# Varying a minibinder against a Desulfobulbus PilZ protein

Target, the type IV pilus assembly protein PilZ from Desulfobulbus (possibly a single domain): MYQFYMPPRTHPSKVSREQAGSLSLKPRTTIDMTTERRQYIRPESLNLLDYLVVDEQGRQGAYSMARTLNVSKGGILMETHLPLQQGQQVLITLGLKDRLIDVMGRVVYTTGSAGRYHNGIEFFHLSENDRGILENYVEAFHKLYAEESSRHPLP

Starting binder, 71 residues: EERERRESTRTLREIFRALLKALLQGPGKGERKQIIKILKKKLKRFKEEDKENDTTYEEFIDFIEAFLSED

This is the structural model for those sequences.
């Protein structure tokens, strides 16, 4: 029953795009936004990210979701279910409010086991614009997760 | 070639980006619940169709359920 199943040509991309577009098009309710309470952003929302492993030729590898444990202008410590290997390159999506950035990084070290791996990653190839957004993300993250980040020193 | 996996990865990435944007904008409780419900239903369907990413879908669903139970 739990055999490997790879649907031959599902068309979720079209449906998924329409569903994703629907979510993007939905107007926010005015009730929560009238307070402008940034501290109501759930910790899981700001520390939520995904990553895509890419090789030196740009070919795509593993894709998964992860959590930011700590972050700085130069790097990020992220918790993953899949082990990453030192030297691997990853494309990471980070978000702050209405902005997303894609940041390239390289795995410097990985520790942990049993589906909880802590991966130290150095950023590289940051554009000037993305660097500005990243710096704002770093500031927001430490404002919201100051106590949690102190338990997870950066590489 | 695993062109279907690349297509599935792109689909999941698009879903993630839409989810993150929606959650970061601070929607109201009712709108947040609807967004989360729709995404959970879609993710459970993908999980059944793409067993190789089963853990990824479960982690996504677990994160989403945490948001539902708290707010």
């Amino acid at each position: 029953m739990y055999q490997f199943y790879m649907p031959p040509r599902t068309h979720p991309s079209k449906v998924s795009r329409e569903q994703a577009g629907s979510l993007s098009l939905k107007p926010r309710t005015t009730i929560d936004m009238t307070t402008e309470r940034r501290q109501y952003i759930r910790p899981e929302s700001l520390n939520l990210l995904d990553y895509l492993v890419v090789d030196e030729q740009g070919r795509q590898g593993a894709y998964s979701m992860a959590r930011t444990l700590n972050v700085s202008k130069g790097g990020i410590l992220m918790e993953t279910h899949l082990p990453l290997q030192q030297g691997q390159q990853v494309l990471i999506t980070l978000g702050l409010k209405d902005r997303l950035i894609d940041v390239m990084g390289r795995v410097v070290y990985t520790t942990g086991s049993a589906g909880r791996y802590h991966n130290g990653i150095e950023f590289f190839h940051l554009s000037e614009n993305d660097r500005g957004i990243l710096e704002n993300y770093v500031e927001a993250f430490h404002k919201l997760y100051a106590e949690e980040s102190s338990r997870h020193p950066l590489p | 070639e695993e062109r279907e996996r690349r297509e599935s990865t792109r689909t999941l990435r698009e879903i993630f980006r839409a989810l993150l944007k929606a959650l970061l904008q601070g929607p109201g409780k009712g709108e947040r619940k609807q967004i989360i419900k729709i995404l959970k239903k879609k993710l459970k369907r993908f999980k059944e169709e793409d067993k190789e990413n089963d853990t990824t879908y479960e982690e996504f669903i677990d994160f989403i359920e945490a948001f539902l139970s708290e707010d």

The site lay mostly on the target's strands, where L48, M65, Y63 and L100 offered greasy surface near the acidic D50 and D102. The binder's first and third helices rested against it. All structures and outcomes here were computed from predicted interfaces, not measured. Each mutant was built on, and compared with, the best design so far, called the incumbent.

## The helices facing the strands

The first mutant changed A to I at position 66, and the modelled interface held level. Neither side chain, on the binder's third helix, kept steady contact with the target. The starting design remained the incumbent.

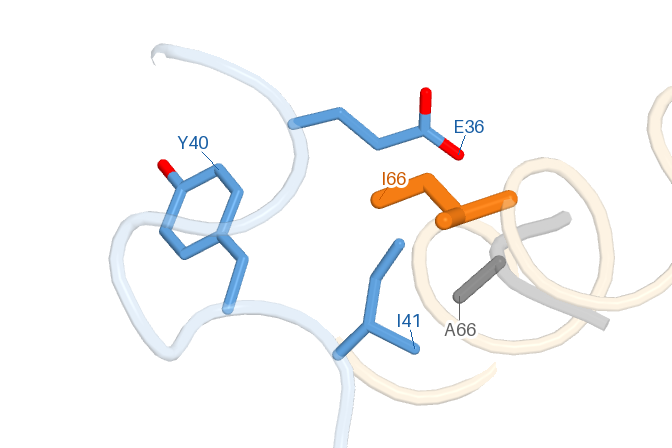
A to I at position 66 with the poses overlaid, showing the old side chain in gray, the new in orange, and target E36, Y40 and I41 in blue. The close-ups each come from a single predicted structure, whose polar contacts are dashed; the text counts only contacts that most of the models share.

R to K at position 17, with I to L at position 35, came out behind in the prediction. Lysine preserved the salt bridge to target D102 but lay against target T93 instead of L100. Position 35 stayed off the target, and neither change could be blamed individually.

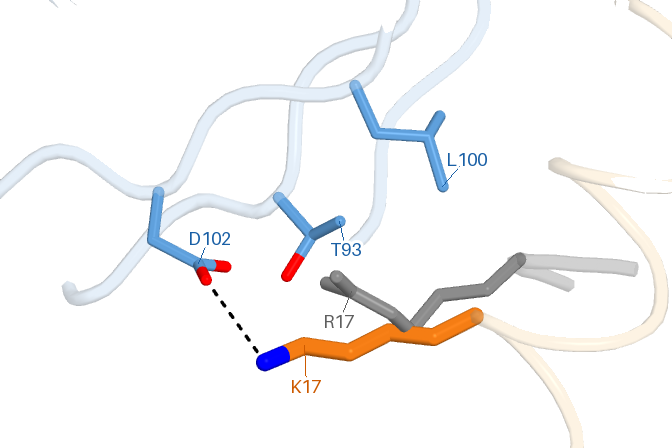
R to K at position 17, with target T93, L100 and D102.

A mutant combining F to Y at position 16 and Q to N at position 25 was far less likely to bind, by the model. No reliable pose emerged. Binder F16 had nestled among target L48, L49, D50, M65 and T93, whereas Q25 only grazed target D98. Burying a hydroxyl in that largely greasy spot may have been costly, though neither change was tested alone.

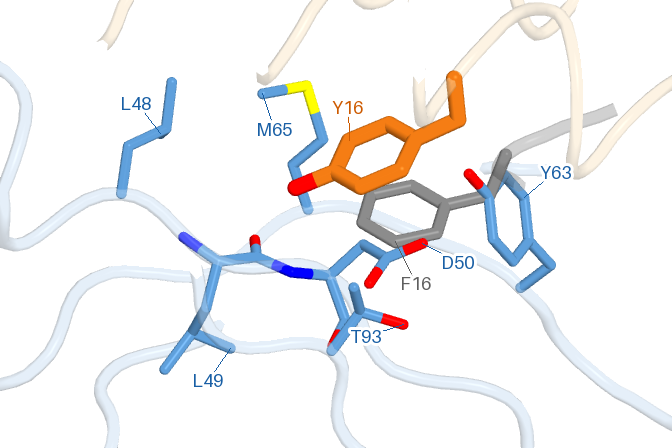
F to Y at position 16, with target L48, D50, M65 and T93.

With Q to R at position 25 and A to I at position 66, the modelled interface improved. Neither new residue held a steady contact, but the pose moved, bringing binder F67 against target R67 and binder L68 against target L48. Since I66 alone had been neutral, R25 probably contributed indirectly, alone or in combination. This mutant became the incumbent.

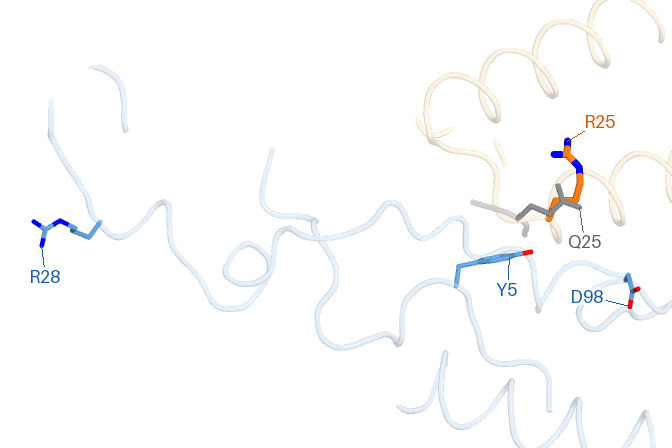
Q to R at position 25, with target Y5, R28 and D98.

Changing K to E at position 21 was disfavored by the calculation. The lysine had rested on target L100, while glutamate found no lasting partner. Its shorter hydrocarbon stem, or its negative charge near target D98 and D102, could explain the setback.

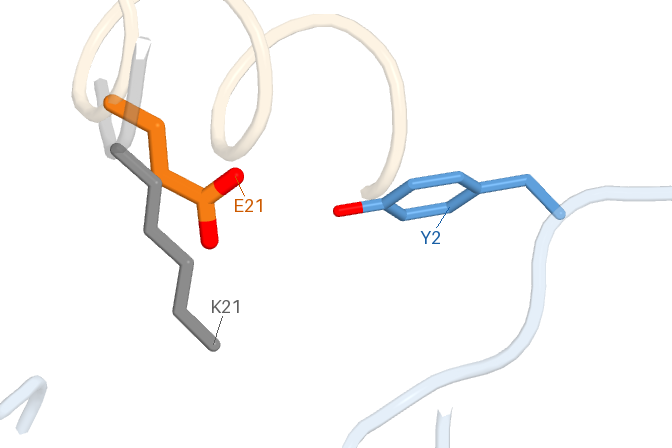
K to E at position 21, with target Y2.

L to M at position 19 made no real difference in silico. Both hydrophobic side chains merely brushed target L48, and the leucine stayed.

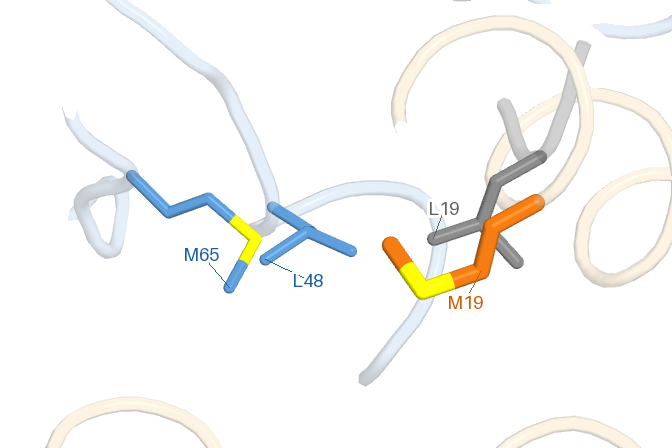
L to M at position 19, with target L48 and M65.

The next mutant, I to F at position 36 plus F to V at position 60, outperformed the incumbent in silico and replaced it. Valine still covered target Y63 and M65, so an aromatic ring appeared unnecessary there, and binder F36 stayed clear of the target. In the adjusted pose, binder T9, T56 and I66 met target L52, Y63 and H81, respectively, while binder L68 left target L48. The credit could not be divided between the changes.

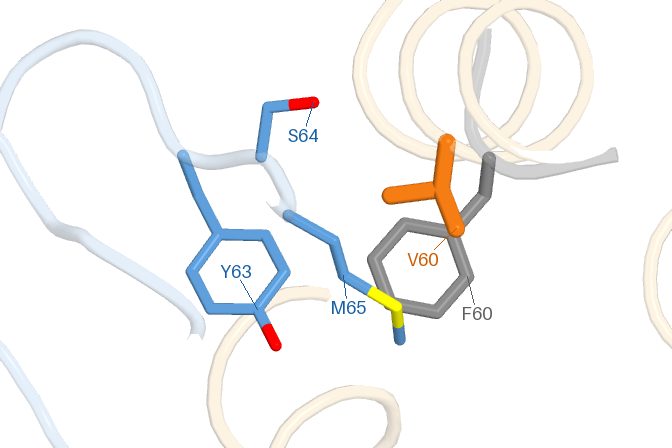
F to V at position 60, with target Y63, S64 and M65.

## The target's loops and the charged rim

L to Y at position 20 came out ahead in the prediction. Leucine had touched only target L100. Tyrosine reached target L46, L48 and G95 as well, and hydrogen-bonded to the backbone of L96 and K97. It probably suited this junction of strand and loop because its ring covered greasy surface while its hydroxyl could meet exposed backbone. The change was carried forward.

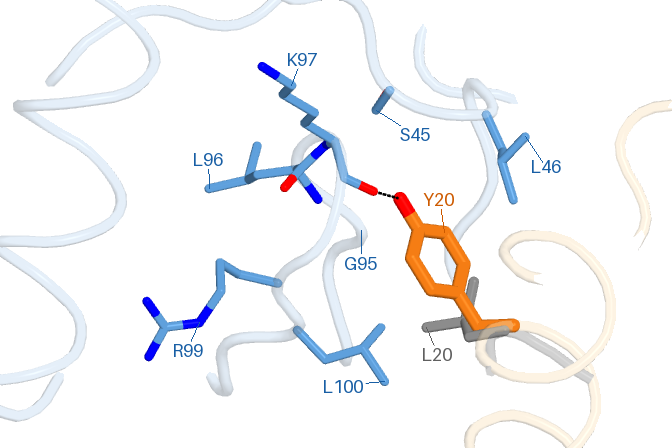
L to Y at position 20, with target L46, G95, L96, K97 and L100.

When the binder changed from D to V at position 50, the modelled interface deteriorated sharply. This loop aspartate had formed a salt bridge with target R9, which valine could not do. The bridge from binder R13 to target D102 and the hydrogen bond from binder T9 to target Q60 also vanished, suggesting that the loop helped hold the whole pose.

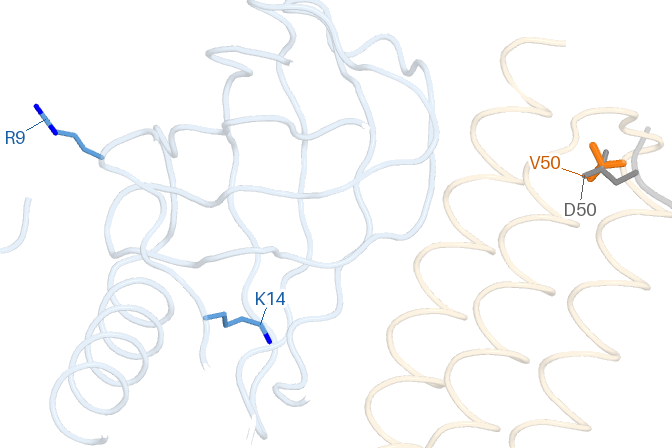
D to V at binder position 50, with target R9 and K14.

I to A at position 35, together with E to I at position 70, was strongly disfavored by the calculation. Alanine lost the contact with target Y2. Binder E70 had paired with target R67 and R116, despite the nearby acidic E79, whereas isoleucine lay against target S22. Binder R13 again lost target D102. Removing the charge was a plausible cause, but the smaller residue at 35 may also have mattered.

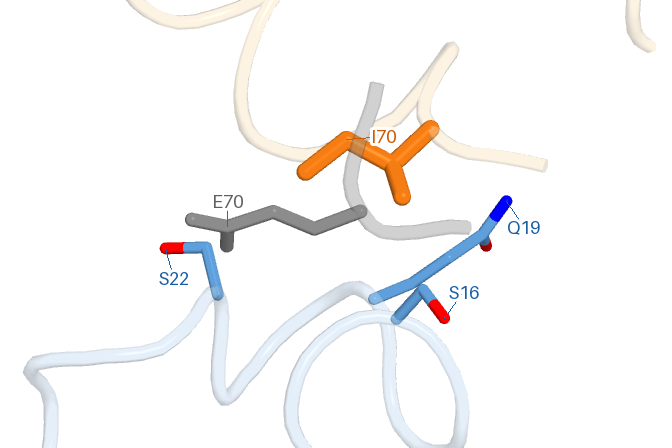
E to I at position 70, with target S16, Q19 and S22.

The prediction was essentially unchanged by A to I at position 22. Neither residue engaged the target steadily, so the added bulk apparently had little to grip, and the incumbent stood.

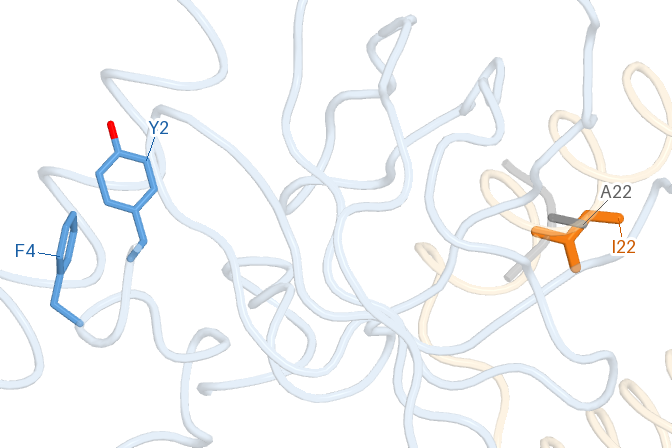
A to I at position 22, with target Y2 and F4.

L to M at position 24 underperformed in silico. Leucine had spanned target L46 and D98, but methionine kept only D98. The pose also drifted, and binder R13 lost its hydrogen bond to target T93, so the cost may have been more than local.

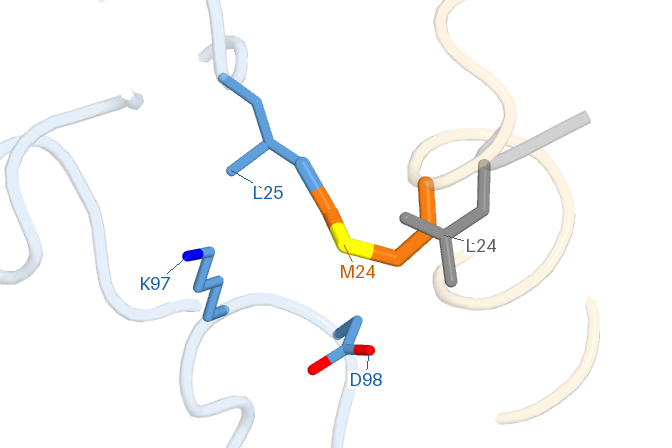
L to M at position 24, with target L25, K97 and D98.

Pairing R to S at position 17 with F to V at position 67 left the mutant much less likely to bind, by the model. The arginine had lain across target T93 and L100 and bridged to D102, while the phenylalanine had covered target L48 and R67. Their replacements only skimmed L100 and R67, respectively. Both were probably too short, though their effects were not separated.

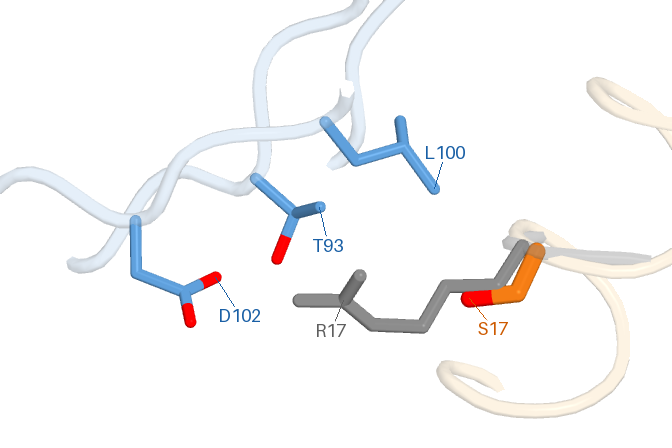
R to S at position 17, with target T93, L100 and D102.

L to M at position 24, now with T to L at position 56, was favored by the calculation. Methionine again kept only target D98, and leucine touched target Y63 more lightly than threonine had. Binder R5 gained a hydrogen bond to the backbone of target G61, while binder F67 lost one to target R67. Because M24 alone had hurt, L56 presumably made the difference, by itself or with M24, although its own contacts did not explain how. Both changes entered the incumbent.

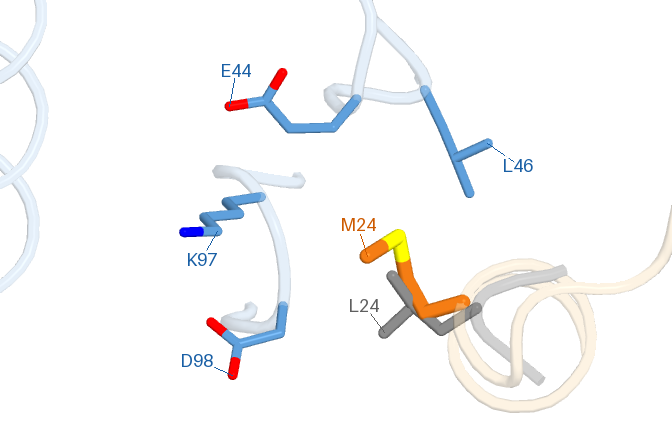
L to M at position 24 in the double mutant, with target E44, L46, K97 and D98.

## The binder's first loop and the helices around it

G to A at position 26 came out about even in the prediction. This binder loop position had no steady partner in either form, and the change was not kept.

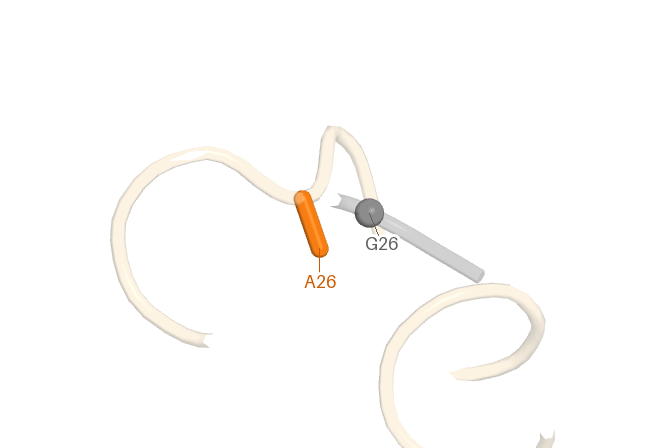
G to A at position 26, with no target residue close enough to draw.

R to K at position 17, with G to A at position 26, was neither favored nor disfavored by the calculation. Lysine retained the contacts with target T93 and L100 and the bridge to D102, while alanine just reached target Y2. In this background, either long, positive side chain seemed adequate at 17. The incumbent stayed.

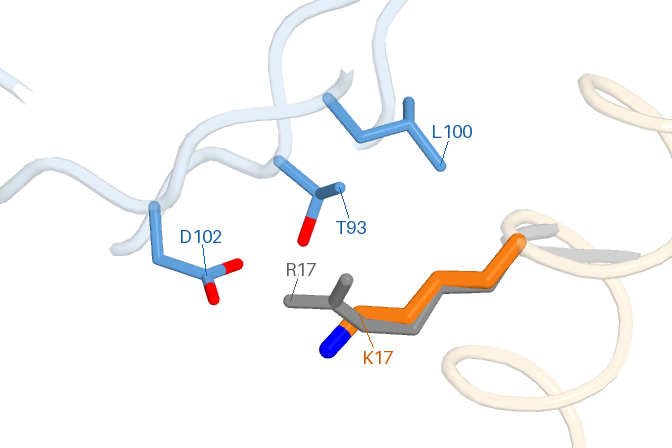
R to K at position 17, with target T93, L100 and D102.

A mutant carrying R to N at position 13 and F to W at position 63 fell far behind in the prediction. Asparagine hydrogen-bonded to target D50 and T93 but gave up the contact with L91 and the bridge to D102. Tryptophan gained a hydrogen bond to the backbone of target M65 but lost L48. The new bonds apparently could not replace the lost charge pairing and hydrophobic fit, and either change might have been responsible.

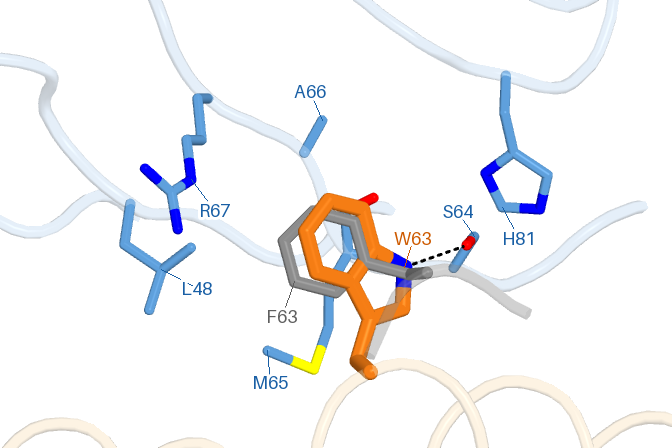
F to W at position 63, with target L48, M65, A66 and H81.

After P to G at position 27, the modelled interface was about as good as before. Neither loop residue held onto the target, and the proline was retained.

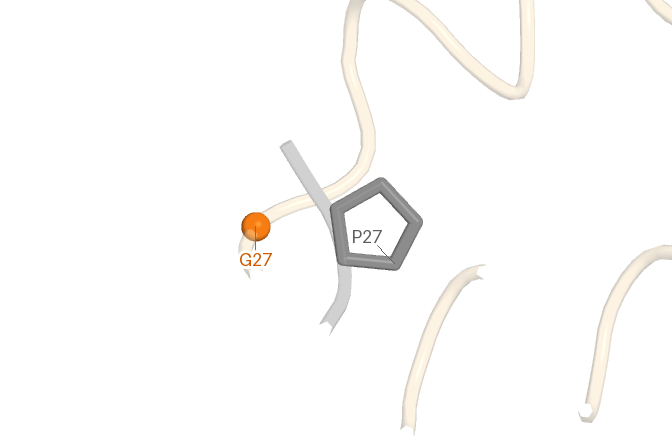
P to G at position 27, with no target residue close enough to draw.

L to V at position 39 performed on a par with the incumbent in silico. This second-helix position lacked steady target contact at either size, and the leucine remained.

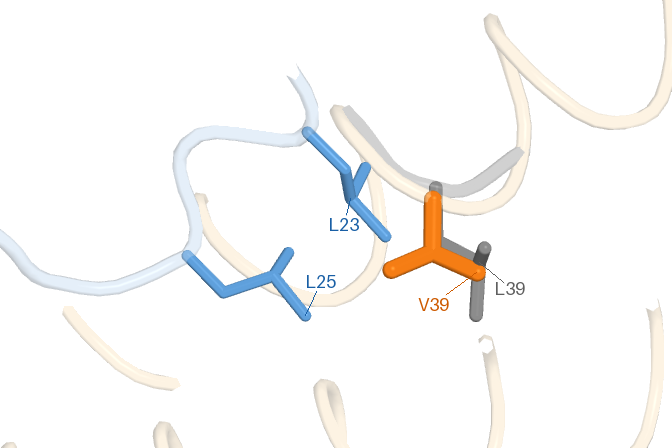
L to V at position 39, with target L23 and L25.

## What the target asked of a binder

The best design was the mutant that added M24 and L56, and it also carried Y20, R25, F36, V60 and I66. It came out far ahead of the start in the prediction, with a confidently modelled interface.

Its sequence: EERERRESTRTLREIFRALYKALMRGPGKGERKQIFKILKKKLKRFKEEDKENDTLYEEVIDFIEIFLSED

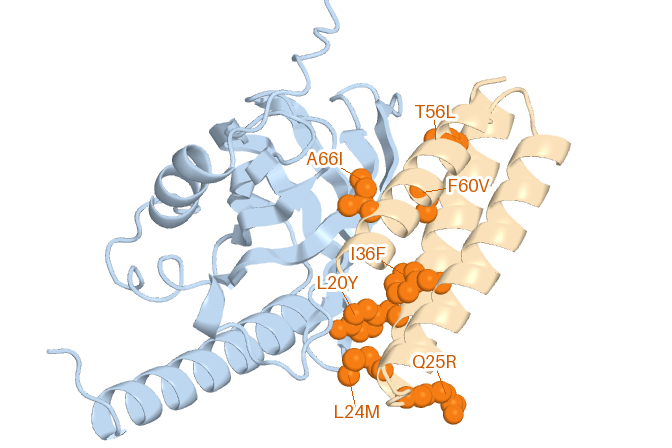
The final complex, with the target in pale blue, the binder in pale orange and the changed side chains as orange spheres.

The predictions favored a hydrophobic center, with binder F16, F63 and F67 around target L48 and M65, and valine sufficient at 60. Tyrosine at binder position 20 gave the clearest gain from a single change, combining ring contact with hydrogen bonding to the target's loop backbone at K97.

Around that center, they favored long, positive side chains at binder positions 13 and 17 for target D102, and acidic ones at 50 and 70 for the target's arginines. Every large setback with a usable pose involved losing the bridge from position 13 to D102.

The calculations argued against glutamate at binder position 21, valine at 50, and methionine at 24 without L56. On the weaker evidence of paired changes, they also discouraged a hydroxyl at 16, a bulkier ring at 63, short side chains at 13, 17 or 67, and removal of the charge at 70.